Biochemist: The target is the ferredoxin subunit of a non-heme iron oxygenase from Pseudomonadota: MSAWTDIGAAADLADSARLLAEIDGYYLQCVQVGGDLYAFEDRCTHDDAPLDDAEIEGREIICPRHGSRFCLRTGAALTPPAYEPLRIFEVRQHGDRIEVRAP

The starting minibinder is: SHLERIFAKLKEFGFPLNEEGMLEYARREGDEEKFFEQIRIMIEETPKLSEEEREELLRFLEEVVEEWRAQQ

A model of the two together, with the target as the first chain:
Amino acid sequence: MSAWTDIGAAADLADSARLLAEIDGYYLQCVQVGGDLYAFEDRCTHDDAPLDDAEIEGREIICPRHGSRFCLRTGAALTPPAYEPLRIFEVRQHGDRIEVRAP
Amino acid sequence: SHLERIFAKLKEFGFPLNEEGMLEYARREGDEEKFFEQIRIMIEETPKLSEEEREELLRFLEEVVEEWRAQQ
Repeated sequence: MSAWTDIGAAADLADSARLLAEIDGYYLQCVQVGGDLYAFEDRCTHDDAPLDDAEIEGREIICPRHGSRFCLRTGAALTPPAYEPLRIFEVRQHGDRIEVRAP
Repeated sequence: SHLERIFAKLKEFGFPLNEEGMLEYARREGDEEKFFEQIRIMIEETPKLSEEEREELLRFLEEVVEEWRAQQ
């Protein structure tokens, strides 16, 4: 699958807001940090906990359940108990919209 | 280091870890005891270990943690 999917307005990422979407059976979230867009599956790889309210610190997201920390750029698990990376989606701004695509 | 010994053992059991990133984070955070507890949770909850493998890894972890504590 390679089609871009519109998931919301770029303006809706202001002030640390997040966009949530479903694409091809994956629930994902999109955030903007320092002008960079990140889109990833909204699921901690340790226990499938949702990450939609997880703290973002710098370019890292922290699962609230057991503190698994992931790099937003690569998906890499930076702390246990997770050890598998988050699924990363392609993301772009197209005009005033945010679009994502499954890798 | 004690963390490096633990990561080496986990690798022997086939865990695909981001060792470089996890070591870098552990050094940045400076709270090794919290990191050991998070590893214990991982070993206890992963579906990829038999009960015998889980017991072996937990015993190894406790030995390394006890050694670490003795040096604090």

Structural biologist: Every structure and binding outcome here comes from prediction rather than measurement.

Biochemist: What's the binding verdict on giving the binder proline in place of Glu29, valine in place of Lys48 and glutamate in place of Arg59?

Structural biologist: Favorable: stronger predicted binding. Positions 29 and 59 make no lasting target contact before or after. Loop residue 48 gives up a hydrogen bond to the target's Tyr83 and now only grazes it, while the binder's Met22 gains contact with that ring. That packing may help, but this round can't apportion credit. All three swaps carry forward into the parent, the best design so far.

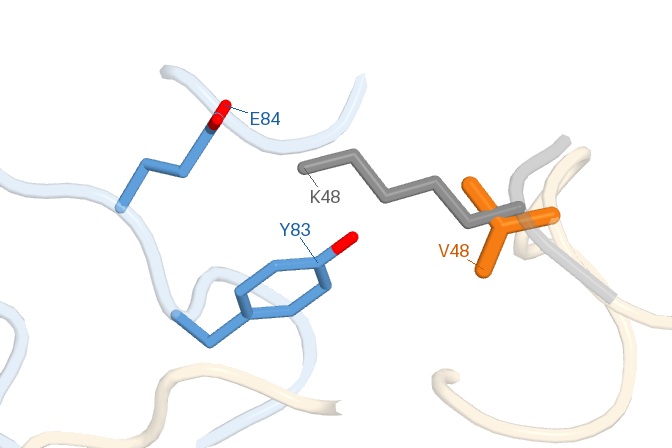
Valine in place of Lys48 near target Tyr83 and Glu84, with the old side chain gray, the new one orange and target residues blue. Dashes in these pictures mark polar contacts in a single prediction; the description keeps to bonds found in a majority of the models.

Biochemist: Does putting lysine back in place of Val48 weaken binding?

Structural biologist: Yes, it's predicted to. Lysine rests against the target's Tyr83, but the binder's Met22 loses its contact there. So valine suits this parent better, perhaps through that indirect effect, and it stays.

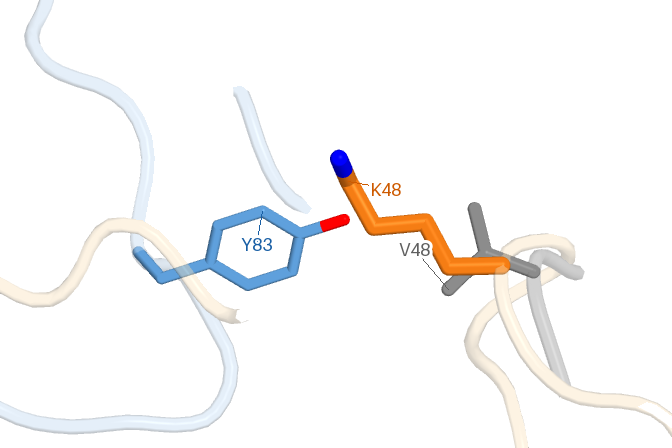
Lysine in place of Val48, beside target Tyr83.

Biochemist: What is the expected outcome of phenylalanine in place of Gln38, glutamate in place of Ile39 and serine in place of Glu45?

Structural biologist: Probably greatly diminished binding, with no reliable placement on the target. In the parent's third helix, Gln38 hydrogen-bonds to the target backbone at His66, Gly67 and Pro80, Ile39 leans on the target's Pro80, and Glu45 hydrogen-bonds to the target's His46. Phenylalanine can't make glutamine's bonds, and glutamate would bring charge against a nonpolar ring, so either could be costly.

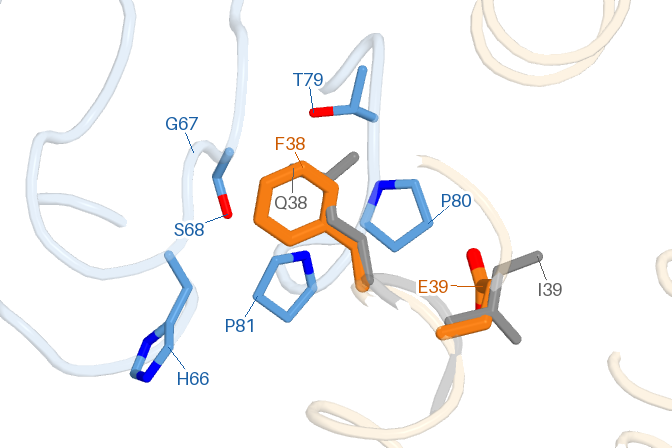
Phenylalanine in place of Gln38 and glutamate in place of Ile39, overlaid on the parent's pose near target His66, Gly67 and Pro80.

Biochemist: Is binding impaired by glutamate in place of Tyr25, leucine in place of Pro29 and lysine in place of Val48?

Structural biologist: Not at all; it's predicted to be enhanced, and this becomes the parent. In the second helix, Tyr25 hydrogen-bonds to the target's Arg69 and lies against it and Thr79. Glutamate instead touches the target's Leu78, despite the like charge of target Glu60 nearby. Leu29 now lies against Arg69, and the binder's Arg28 gains a salt bridge to target Glu57. These gains may outweigh the binder's Met42 losing contact with target Pro80, though no swap is isolated. Lys48 only brushes target Tyr83.

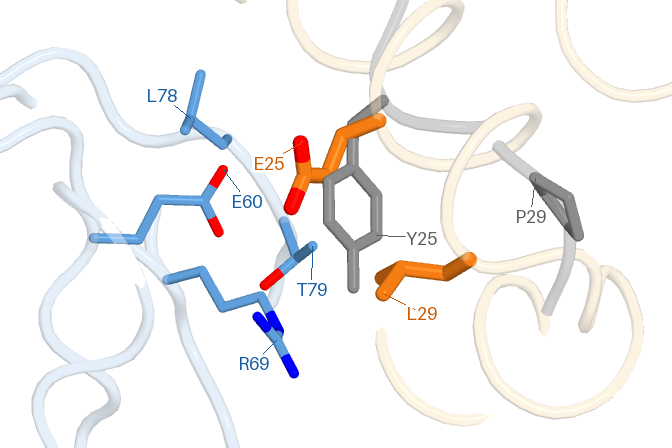
Glutamate in place of Tyr25 and leucine in place of Pro29, with target Glu60, Arg69, Leu78 and Thr79.

Biochemist: What's the verdict on methionine in place of Pro16, leucine in place of Met22 and histidine in place of Ile41?

Structural biologist: Unfavorable: much weaker predicted binding, and no trustworthy pose. The parent's Pro16 has no stable target contact, but Met22 lies along the target loop from Ala77 to Pro80, and Ile41 meets the target's His66 and Pro81. Branched leucine or more polar histidine may fit those surfaces poorly.

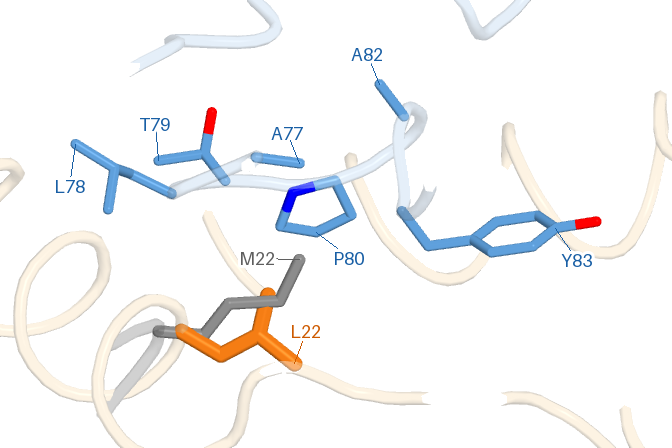
Leucine in place of Met22, overlaid on the parent's pose beside target Ala77 through Pro80.

Biochemist: Do alanine in place of Glu25, asparagine in place of Arg28 and arginine in place of Glu45 weaken binding?

Structural biologist: Yes, sharply in the prediction, which leaves the binder's position uncertain. Asparagine can't keep Arg28's salt bridges to the target's Glu57 and Glu60, alanine offers less surface to target Leu78, and arginine reverses the charge beside target His46. Any of these might contribute.

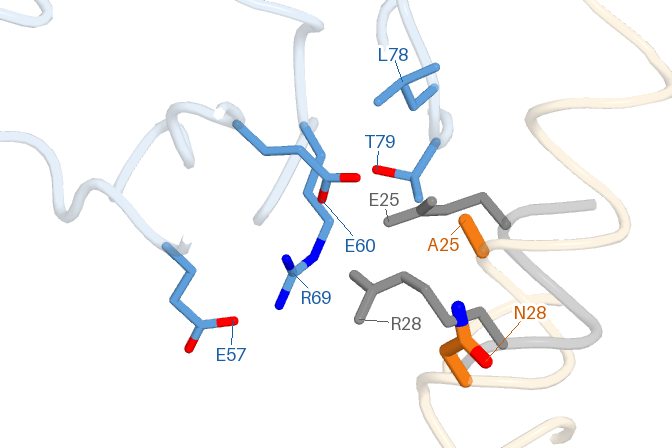
Alanine in place of Glu25 and asparagine in place of Arg28, with target Glu57, Glu60, Arg69 and Leu78.

Biochemist: What is the expected outcome of methionine in place of Leu17?

Structural biologist: Probably improved binding, so the swap joins the parent. Both side chains reach from a binder loop to the target's Tyr83, so the contacts alone don't explain the gain. Methionine's flexible, unbranched chain may settle against the ring more comfortably.

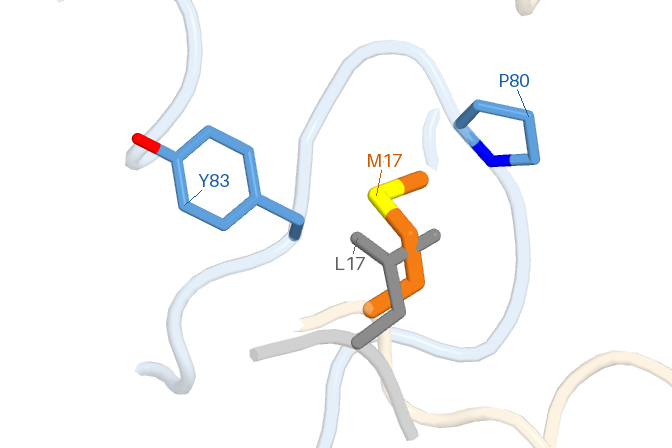
Methionine in place of Leu17, with target Pro80 and Tyr83.

Biochemist: Is binding impaired by valine in place of Glu25, histidine in place of Gln38 and phenylalanine in place of Met42?

Structural biologist: Yes, heavily impaired as modelled. Valine still touches the target's Leu78, and phenylalanine its Pro81 and Tyr83. Histidine keeps the hydrogen bond to the target backbone at Pro80 but loses those at His66 and Gly67. The binder's Leu29 also leaves target Arg69, and its Lys48 loses the hydrogen bond to target Tyr83 seen in this parent. The missing backbone bonds are a plausible cause, though not a separable one.

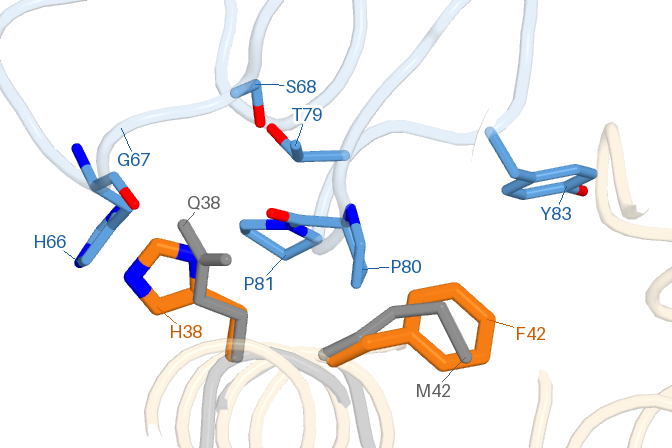
Histidine in place of Gln38 and phenylalanine in place of Met42, with target His66, Gly67, Pro80, Pro81 and Tyr83.

Biochemist: What's the verdict on valine in place of Met22, tryptophan in place of Leu29 and isoleucine in place of Gln38?

Structural biologist: Unfavorable: far weaker computed binding, without a dependable complex to inspect. Judging from the parent, valine may be too short to span the target's Ala77 to Pro80, and tryptophan may crowd its Arg69. Isoleucine's side chain can't hydrogen-bond to the target backbone.

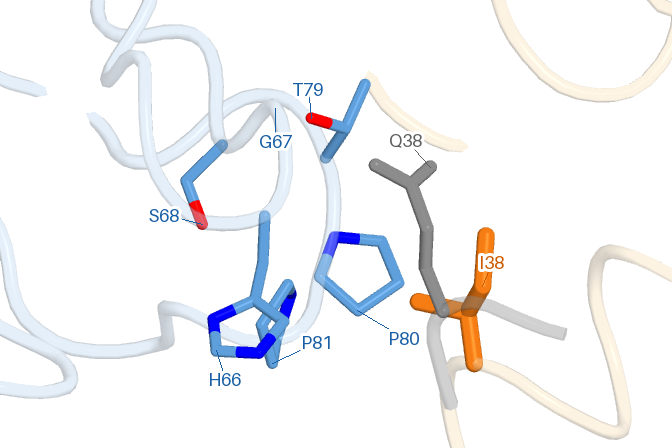
Isoleucine in place of Gln38, with target His66, Gly67, Pro80 and Pro81.

Biochemist: Do tyrosine in place of Met22, glutamine in place of Ile41 and isoleucine in place of Met42 weaken binding?

Structural biologist: Yes, the predicted loss is large, and no convincing pose emerges. This round alters three nonpolar residues that together cover the target's His66, Ala77 through Pro81, and Tyr83. Added bulk, polarity and branching could each disturb that fit.

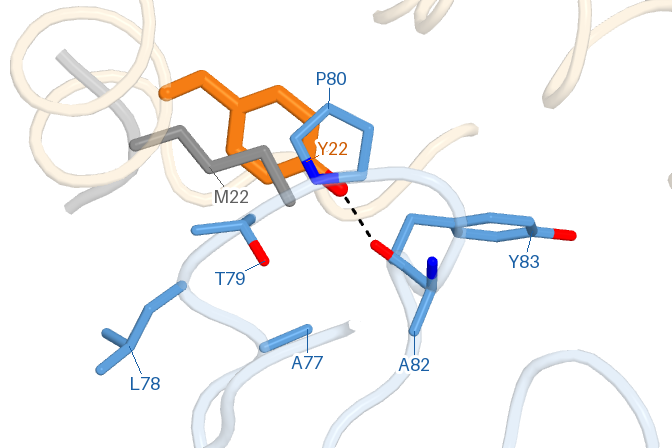
Tyrosine in place of Met22, with target Ala77 through Pro80 and Tyr83.

Biochemist: What is the expected outcome of arginine in place of Glu45 on its own?

Structural biologist: Probably much diminished binding. In this parent, glutamate hydrogen-bonds to the target's His46 and His66. Arginine bonds to and rests on His66 but lets go of His46. Its positive charge or greater length may be unwelcome by these histidines, which could also bear on the earlier round containing this swap.

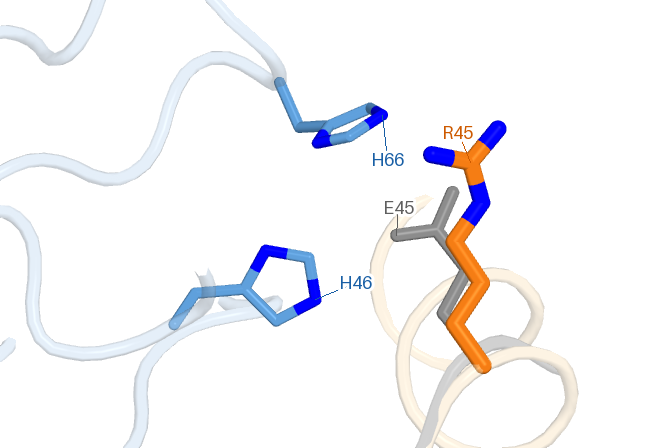
Arginine in place of Glu45, with target His46 and His66.

Biochemist: Is binding impaired by asparagine in place of Arg28, isoleucine in place of Phe35 and lysine in place of Gln38?

Structural biologist: Yes, severely, according to a prediction that can't settle where the binder sits. The swaps remove the charge that pairs with the target's Glu60, the ring that covers its Thr79 and Pro80, and the amide that bonds to its backbone. Which loss matters most is unresolved.

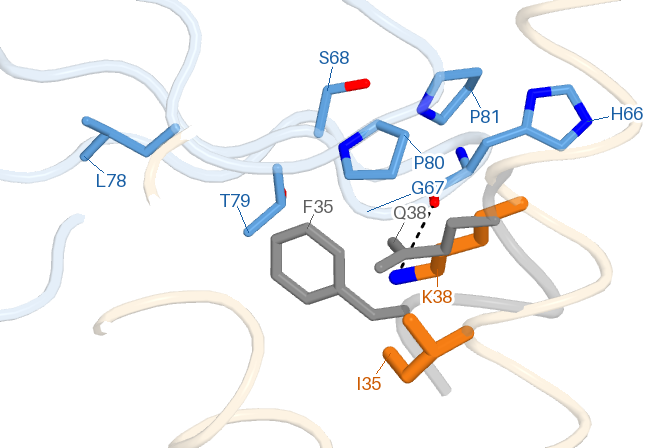
Lysine in place of Gln38 and isoleucine in place of Phe35, with target His66, Gly67, Thr79 and Pro80.

Biochemist: What's the verdict on arginine in place of Met22, valine in place of Leu29 and valine in place of Phe35?

Structural biologist: Unfavorable: far weaker predicted binding, with the pose in doubt. Arginine would put charge where methionine lies along the target loop, and the smaller valines may fall short of the target's Arg69, Thr79 and Pro80.

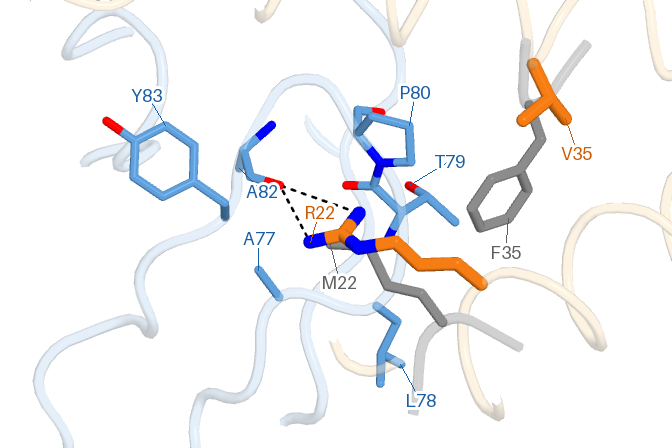
Arginine in place of Met22 and valine in place of Phe35, with target Ala77 through Pro80.

Biochemist: Do aspartate in place of Asn18, histidine in place of Met22 and phenylalanine in place of Gln38 weaken binding?

Structural biologist: Yes, modelled binding drops steeply, and no placement is reliable. The parent's loop residue Asn18 hydrogen-bonds to the target backbone at Ala77. Aspartate and phenylalanine lack the side-chain donors of the amides they replace, so both backbone attachments may go, while histidine may spoil the packing at 22.

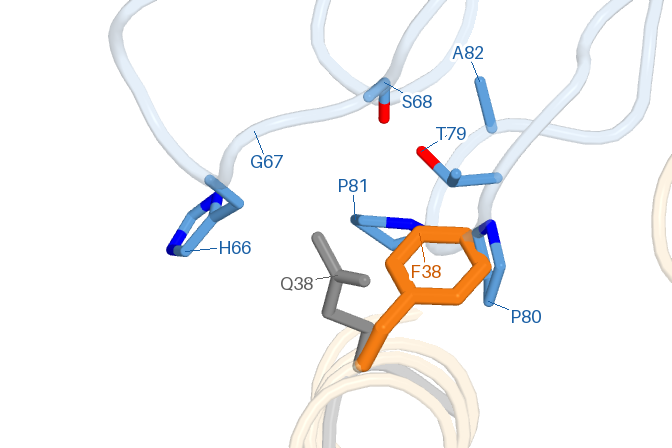
Phenylalanine in place of Gln38, overlaid on the parent's pose near target His66, Gly67 and Pro80.

Biochemist: What is the expected outcome of leucine in place of Glu45?

Structural biologist: Probably unchanged binding, so the parent keeps glutamate. Leucine only skims the target's His46 and His66, and the binder's Gln38 slips off target Pro81. Glutamate's hydrogen bonds therefore look dispensable, suggesting that arginine's penalty comes from its charge or size rather than a lost bond.

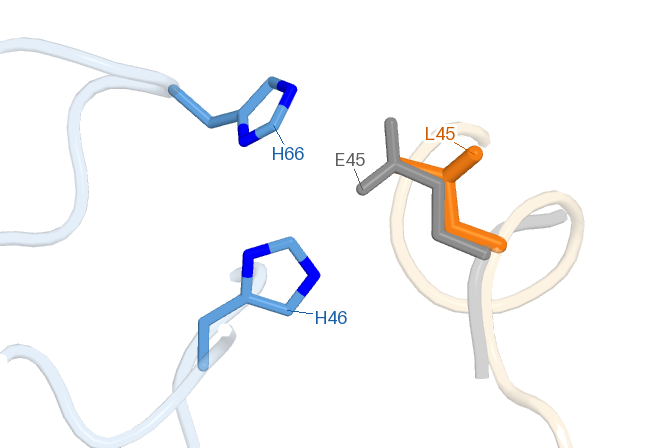
Leucine in place of Glu45, with target His46 and His66.

Biochemist: Is binding impaired by phenylalanine in place of Met17?

Structural biologist: Yes, it's predicted to be greatly impaired. Phenylalanine still meets the target's Tyr83, so the contacts offer no explanation. With methionine ahead of leucine too, I'd infer that this spot prefers a slender, flexible chain to a branch or a rigid ring.

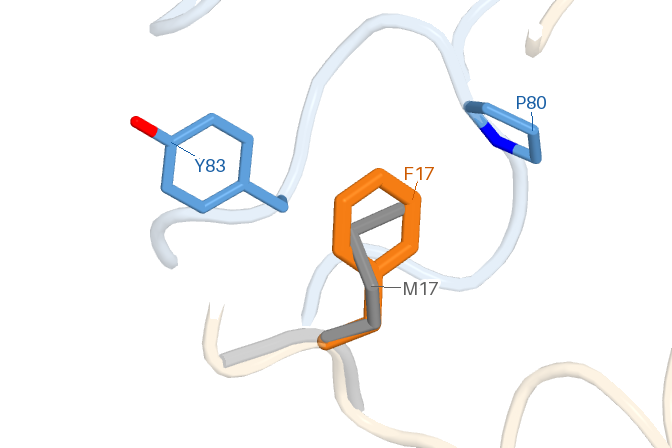
Phenylalanine in place of Met17, with target Pro80 and Tyr83.

Biochemist: Which design comes out best overall?

Structural biologist: The parent from the seventh round, with a confidently modelled interface and far better predicted binding than the start. It carries methionine in place of Leu17, glutamate in place of Tyr25, leucine in place of Glu29 and glutamate in place of Arg59: SHLERIFAKLKEFGFPMNEEGMLEEARRLGDEEKFFEQIRIMIEETPKLSEEEREELLEFLEEVVEEWRAQQ

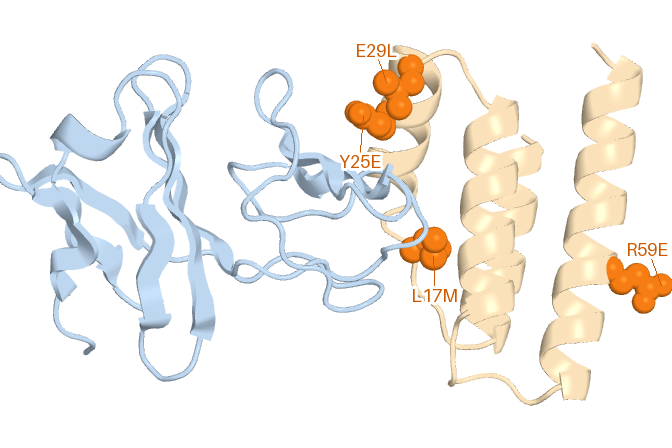
The final complex, with the target pale blue, the binder pale orange and side chains that differ from the start as orange spheres.

Biochemist: So what does this target want from a binder?

Structural biologist: The predictions favor nonpolar cover for the target loop from Ala77 to Tyr83, supplied by the binder's Phe15, Met17, Met22, Phe35, Ile39, Ile41 and Met42. They also favor amides at binder positions 18 and 38 to bond to the target backbone, with Arg28 paired to target Glu60, Glu25 against target Leu78 and Leu29 against target Arg69. Of these, only Met17 is backed by single swaps; the rest rely on contacts and grouped swaps.

Binder position 45 accepts glutamate or leucine. At 48, valine does better in one parent, although the best design has lysine bonded to target Tyr83. The predictions argue against arginine at 45 and phenylalanine at 17, and for caution with Met22 and Gln38: every round replacing either fares far worse, though always alongside other swaps.